The surface this antibody Fv covers is made of strands and their neighbouring loops, with hydrophobic side chains beside polar and charged ones. It belongs to a YabP/YqfC family sporulation protein from Clostridia.

Here is the target: MGEKTDKVRFGLTGGTIRTEILGSRRLILEGCDGIVEYGAEEIGFRCGRQQVWVKGKNLQLVRVEEDSAVLTGKIEEVAYR

And here is the starting design: VH: QVQLVQSGAEVKKPGSSVKVSCKASGGTFDVPGVNWVRQAPGQGLEWMGGIAPIIDIANYAQKFQGRVTITADKSTSTAYMELSSLRSEDTAVYYCARPDPDEEGSGGVMAVWGQGTTVTVSS VL: QSVLTQPPSASGTPGQRVTISCSGSSSNIGDTYVNWYQQLPGTAPKLLIYDDDERPSGVPDRFSGSKSGTSASLAISGLQSEDEADYYCAARESSSLNLVFGGGIKLTVL

In silico complex, binder last:
Amino acid sequence: MGEKTDKVRFGLTGGTIRTEILGSRRLILEGCDGIVEYGAEEIGFRCGRQQVWVKGKNLQLVRVEEDSAVLTGKIEEVAYR
Amino acid sequence: QVQLVQSGAEVKKPGSSVKVSCKASGGTFDVPGVNWVRQAPGQGLEWMGGIAPIIDIANYAQKFQGRVTITADKSTSTAYMELSSLRSEDTAVYYCARPDPDEEGSGGVMAVWGQGTTVTVSS
Amino acid sequence: QSVLTQPPSASGTPGQRVTISCSGSSSNIGDTYVNWYQQLPGTAPKLLIYDDDERPSGVPDRFSGSKSGTSASLAISGLQSEDEADYYCAARESSSLNLVFGGGIKLTVL
């Protein structure tokens, strides 16, 4: 399981959540402002009032920009909470 | 150019600790993470652990759990590896390595390597 | 004992094609990407192939990578004397943040 971290914040302005999955190996997430949990099998993102949770294998965050994050790995499940 | 510059060689006594620094320049430091890899004389590469600076989470190979501490200081773009309770078999070259922050690729790619830090543990 | 298995040595002659193997399991090579590193004597390792089969800028196209199931291969065509080096495969574990290396293979160019 991942490690919880409620101190990680992006300096982002909230907006519409947009999730793009490219060939089940790459996920681009827009509209999020932080990370709740980070691990190889699960990454949780804070997106204003909602959270987006990604489950899979070999997950790793590879880029963070304004209001977007990019992760790679074998993506098995994406859930809005 | 992305570069990693490590601290200088160390000679240590058994039972002591060593802390090696790895300063990054020429790119972002927050993501992707920094890995530490060592190589004893005449031996292969051995992953020790790594850290993702943006989330300040370190992970370690089981062999080193309890003896190694990996940290990062985002304000100076510097990662550190501290190995305690040194033994003669810890004599090795210690490398830091990371993905190129300006290139595409999955996590775990070690595109940029520091020059290495020789640690000698003499009894 | 390395988690990823490589033969300890290989050899070839100039101009030959050689293939260097790396065996793992479903919990590393099977579910993650394989990277290859070249190490010349007295130097830091250099990334040669990433994400199974991609070449970084500056690496000649005679180096190629492939993966089948839980095994990966590095092929070197048109073998040259400067290719004499140690070669390491590496992969991530599928369920942790950890990396693993192969034991390395010494390639001799005869």

Every structure and outcome we discuss is a computed prediction, untested at the bench. Numbering runs sequentially along each chain. Binder residues carry VH or VL, and unlabelled residues are the target's. Each candidate is built from, and compared with, the best so far, which we call the working design.

We begin with VH I55W/G108S. VH Ile55 rests against Val8 and Tyr38, and the backbone of VH Gly108 hydrogen-bonds to Gln60. The pair is predicted to be strongly deleterious. No reliable pose emerges, so crowding by the larger side chains is only a guess.

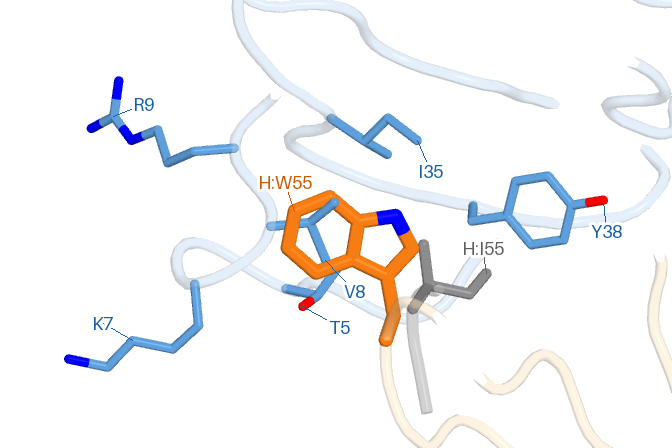
VH I55W overlaid on the earlier pose, with the old side chain gray, the new one orange and target residues, including Val8, Ile35 and Tyr38, blue. These views use one predicted model apiece and draw its polar contacts as dashes; only those that persist from model to model count as bonds in the text.

Next comes VL Y33W/S95G. VL Tyr33 lies against Arg25 and hydrogen-bonds to it, while VL Ser95 touches Glu41. This candidate is predicted to be strongly beneficial and becomes the working design. The tryptophan spreads across Arg25, Gly73 and Lys74, the glycine backbone bonds to Glu41, and CDR-H3 gains contacts with Gln60 and Arg63. Broader packing or a more flexible loop could be responsible.

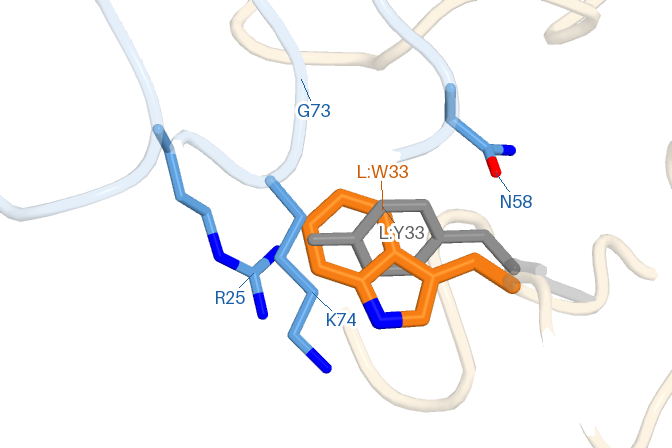
VL Y33W beside Arg25, Asn58, Gly73 and Lys74, with the old binder overlaid on the new pose.

In VL R92T/G95S, the outgoing arginine contacts Ala40 and Asn58, and the glycine holds that bond to Glu41. The predicted effect is neutral, so the working design stays. The threonine bonds to Asn58, the serine only grazes Glu41, and the pose shifts, with gains and losses that apparently cancel.

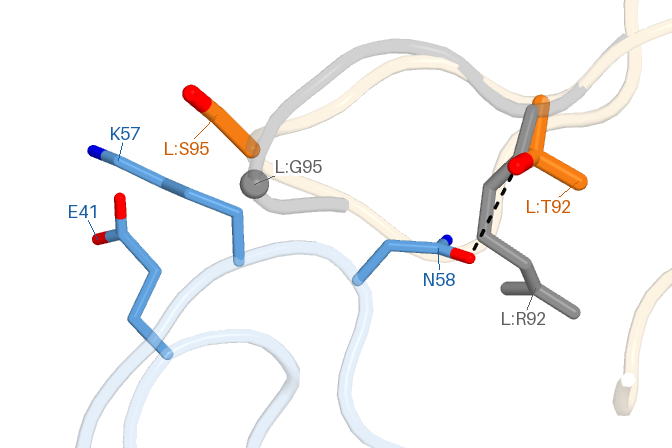
VL R92T/G95S near Glu41, Lys57 and Asn58, with the old binder overlaid on the new pose.

Now consider VH I54Y/I55W. VH Ile54 contacts Ile35 and Val64, and its neighbour contacts Val8 and Tyr38. These mutations are predicted to be strongly deleterious. Both rings still reach the hydrophobic patch, but contacts with Glu3 and Lys57 disappear, suggesting that the added bulk disturbs the fit elsewhere.

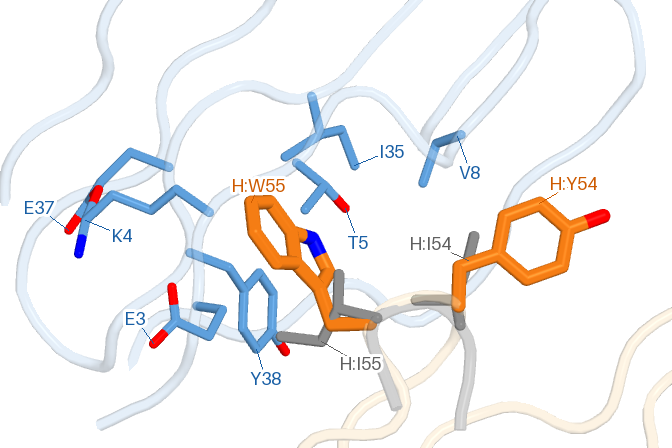
VH I54Y/I55W near Val8, Ile35 and Tyr38.

What about VH G107Q/VL R92P? Both original residues meet Asn58, the glycine through its backbone, and the arginine also touches Ala40. The combination is predicted to be neutral and is not kept. The glutamine preserves the backbone pairing, while the proline hardly reaches Asn58, so the arginine seems dispensable here.

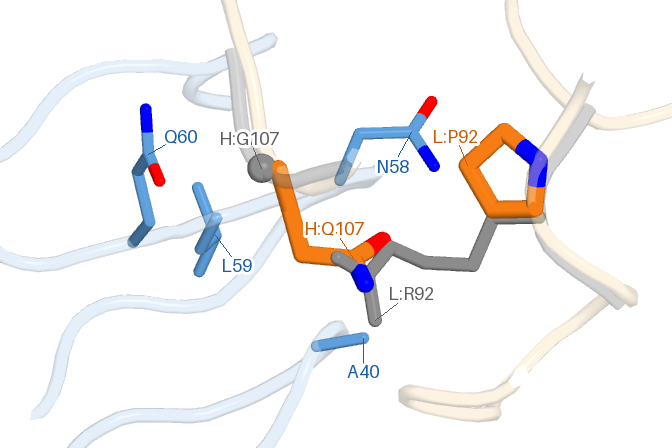
VH G107Q/VL R92P near Ala40, Asn58 and Gln60.

Take VH I55F/S106N with VL W33E. The isoleucine sits on Val8 and Tyr38, the serine meets Asn58 and Gln60, and the tryptophan covers Arg25, Gly73 and Lys74. Together the mutations are predicted to be strongly deleterious. The binder cannot be placed with confidence, though extra bulk in CDR-H2 and the lost CDR-L1 ring are plausible causes.

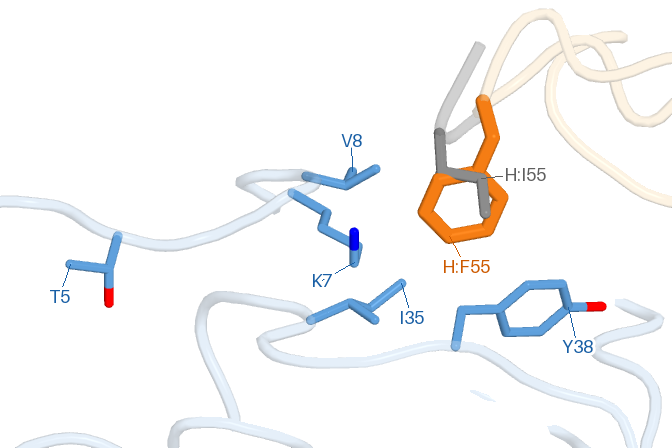
VH I55F beside Val8, Ile35 and Tyr38.

VH I55V/M110L changes the same isoleucine on Val8 and Tyr38, plus a methionine with no lasting target contact. It is predicted to be beneficial, and we carry both mutations forward. The valine keeps those partners and adds Ile35, although salt bridges to Arg63 and Arg25 are lost elsewhere. A compact hydrophobic side chain may fit better, but the leucine, also without steady contact, could help indirectly.

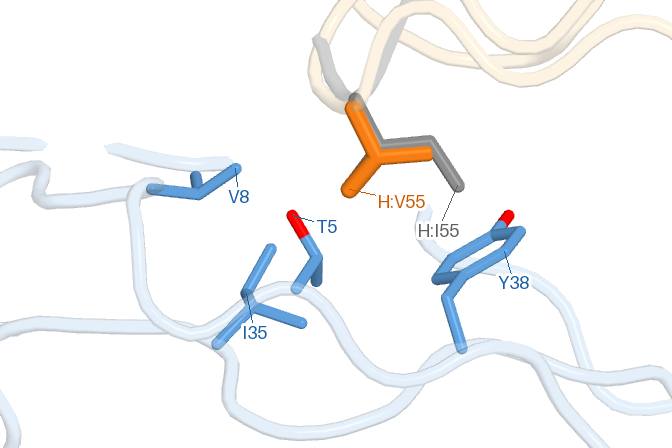
VH I55V among Thr5, Val8, Ile35 and Tyr38.

We turn to VH S106F/VL T32H. The serine hydrogen-bonds to Asn58 and, through its backbone, to Gln60, while the threonine just brushes Asn58. Here the predicted effect is strongly deleterious. Both replacements make only glancing contact, and losing the serine's bonds probably matters.

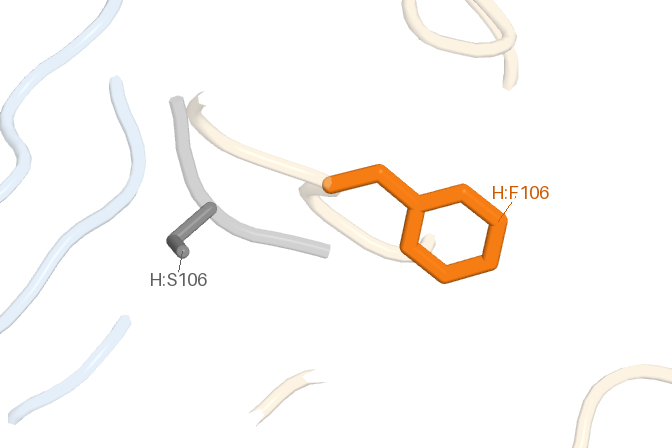
VH S106F, with the old binder overlaid on the new pose and no target residue close enough to draw.

Another candidate combines VH G105A with VL W33Y/L97S. The glycine backbone bonds to Gln60 and Thr72, the tryptophan contacts Arg25, Asn58, Gly73 and Lys74, and the leucine touches Ala40. Predicted to be beneficial, this becomes the working design. The alanine keeps the backbone bonds, the tyrosine regains its bond to Arg25, and the serine bonds to the Ala40 backbone. VL Arg92 also gains a salt bridge to Glu41. Better polar pairing may explain the gain, though no single mutation can claim it.

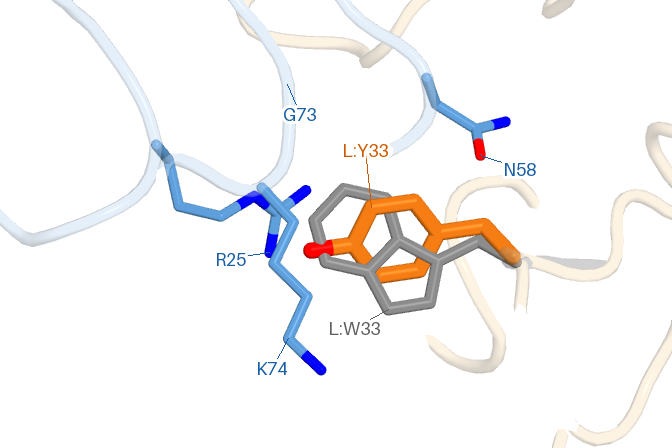
VL W33Y beside Arg25, Asn58, Gly73 and Lys74.

Next is VH A52P with VL G95K/S96R. The alanine lies against Tyr38, the glycine bonds to Glu41, and the serine skims Ala40. The set is predicted to be strongly deleterious. With no dependable pose, contacts cannot tell us why, but adding proline and removing glycine could strain the loops.

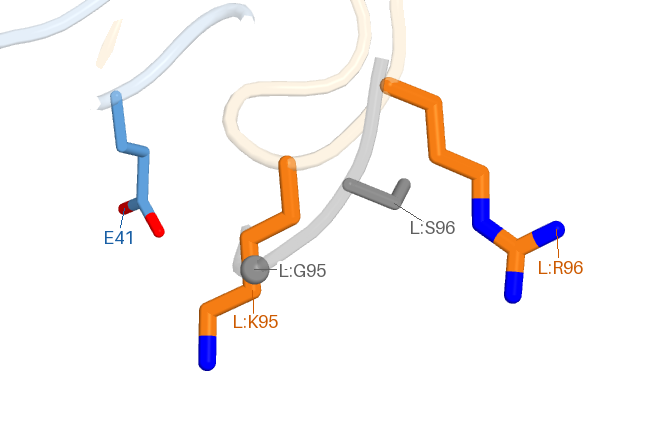
VL G95K/S96R near Glu41.

VL Y33E/D51W/S97I replaces the tyrosine on Arg25, Asn58 and Lys74, an aspartate salt-bridged to Arg25, and the serine bonded to Ala40. This too is predicted to be strongly deleterious. The glutamate now bridges to Arg25, the tryptophan leans on it, and the isoleucine touches Ala40, but CDR-H3 loses backbone bonds to Asn58 and Gln60. Charge pairing apparently cannot replace the original network.

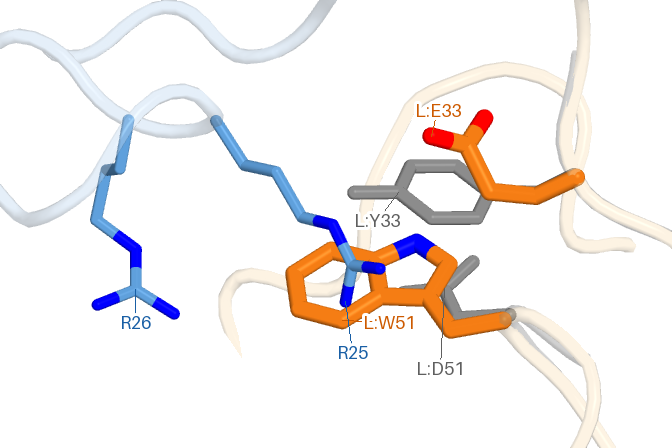
VL Y33E/D51W near Arg25 and Arg26, with the old binder overlaid on the new pose.

In VH S106T/VL R92Y, the original serine's backbone bonds to Gln60, and the arginine engages Ala40, Glu41 and Asn58. The change is predicted to be neutral, and we leave it behind. The threonine retains the bond and reaches Gly73, perhaps offsetting the salt bridge that the tyrosine gives up while still touching Ala40 and Asn58.

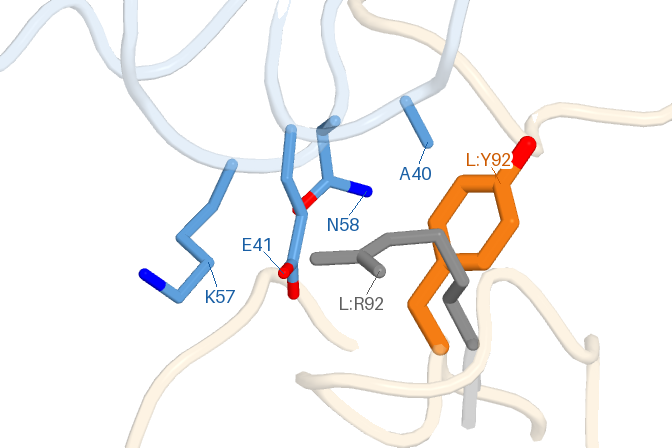
VL R92Y near Ala40, Glu41, Lys57 and Asn58.

VH A105F/VL R92Q alters that same arginine and the alanine bonded to Gln60 and Thr72. Again the prediction is neutral, and the working design stands. The glutamine hydrogen-bonds to Glu41 and Asn58. The phenylalanine keeps the alanine's bonds, probably because they come from the backbone.

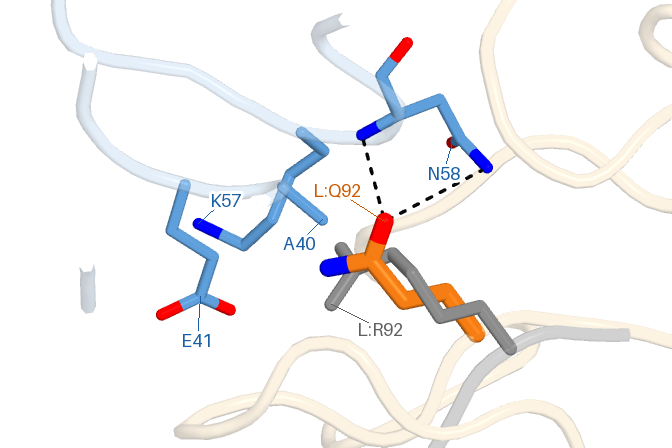
VL R92Q near Ala40, Glu41, Lys57 and Asn58.

Now for VH P32N/VL G95A. The proline lightly touches Gln60 and Leu61, and the glycine backbone bonds to Glu41. This pair is predicted to be deleterious. The asparagine makes little contact, the alanine loses the bond, and VL Arg92 lets go of Glu41. Glycine may suit this loop, although serine was tolerated earlier alongside another mutation.

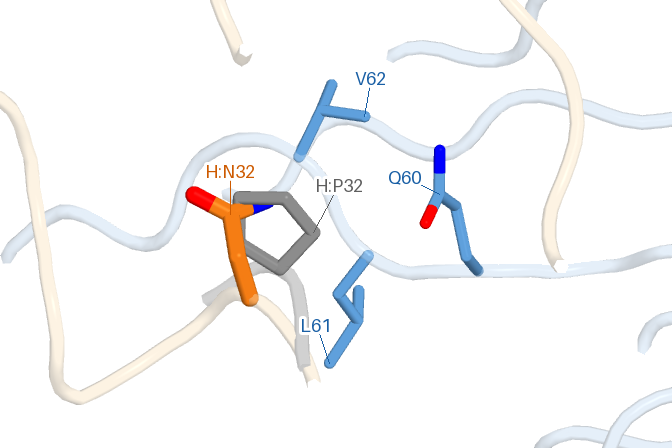
VH P32N near Gln60, Leu61 and Val62.

Consider VH I54N/V55S with VL R92Y. The two VH residues cover Thr5, Val8, Ile35, Tyr38 and Val64, and the arginine meets Ala40, Glu41 and Asn58. The candidate is predicted to be strongly deleterious. The asparagine bonds to the Val64 backbone, but the serine scarcely reaches Ile35, and VH Val31 leaves Leu61, Val62 and Arg63. Since VL R92Y appeared in a neutral candidate, the polar VH replacements are the likelier cause.

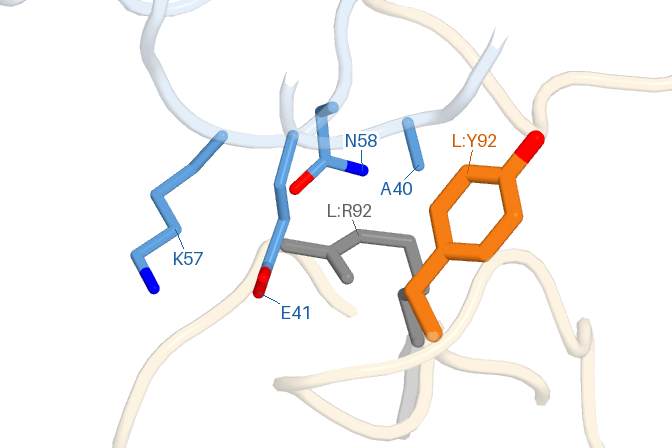
VL R92Y beside Ala40, Glu41, Lys57 and Asn58.

The best design overall therefore carries VH I55V/G105A/M110L and VL S95G/L97S, with VL Tyr33 restored. It is predicted to be far better than the start, with a confidently modelled interface.

Here is its sequence: VH: QVQLVQSGAEVKKPGSSVKVSCKASGGTFDVPGVNWVRQAPGQGLEWMGGIAPIVDIANYAQKFQGRVTITADKSTSTAYMELSSLRSEDTAVYYCARPDPDEEASGGVLAVWGQGTTVTVSS VL: QSVLTQPPSASGTPGQRVTISCSGSSSNIGDTYVNWYQQLPGTAPKLLIYDDDERPSGVPDRFSGSKSGTSASLAISGLQSEDEADYYCAARESGSSNLVFGGGIKLTVL

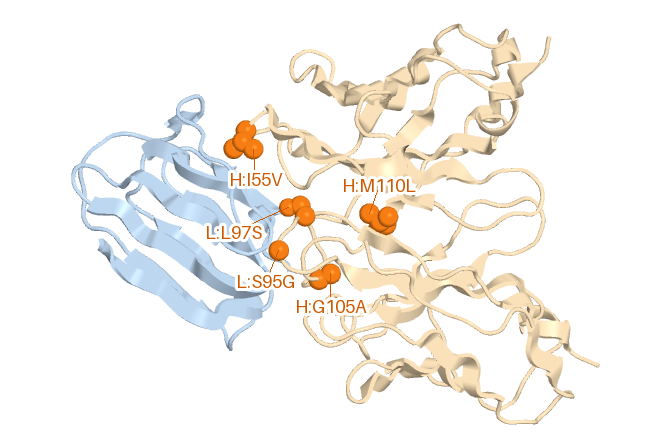
The final complex, with the target pale blue, the binder pale orange and side chains that differ from the start as orange spheres.

So what does this target want? On the patch formed by Val8, Ile35, Tyr38 and Val64, the predictions favor modest aliphatic side chains such as VH Ile54 and VH Val55, with VH Val31 covering Leu61 to Arg63. They favor a backbone from VH Ala105 to VH Gly107 that bonds to Asn58, Gln60 and Thr72, with serine or threonine in the middle. At Arg25 they favor an aromatic residue at VL position 33 beside VL Asp51, and at Ala40 and Glu41, small residues such as VL Gly95 and VL Ser97. VL position 92 appears permissive.

The warnings all come from combined mutations, but the predictions argue against aromatic or polar residues at VH positions 54 and 55, a bulky ring at VH position 106, and glutamate in place of the ring at VL position 33.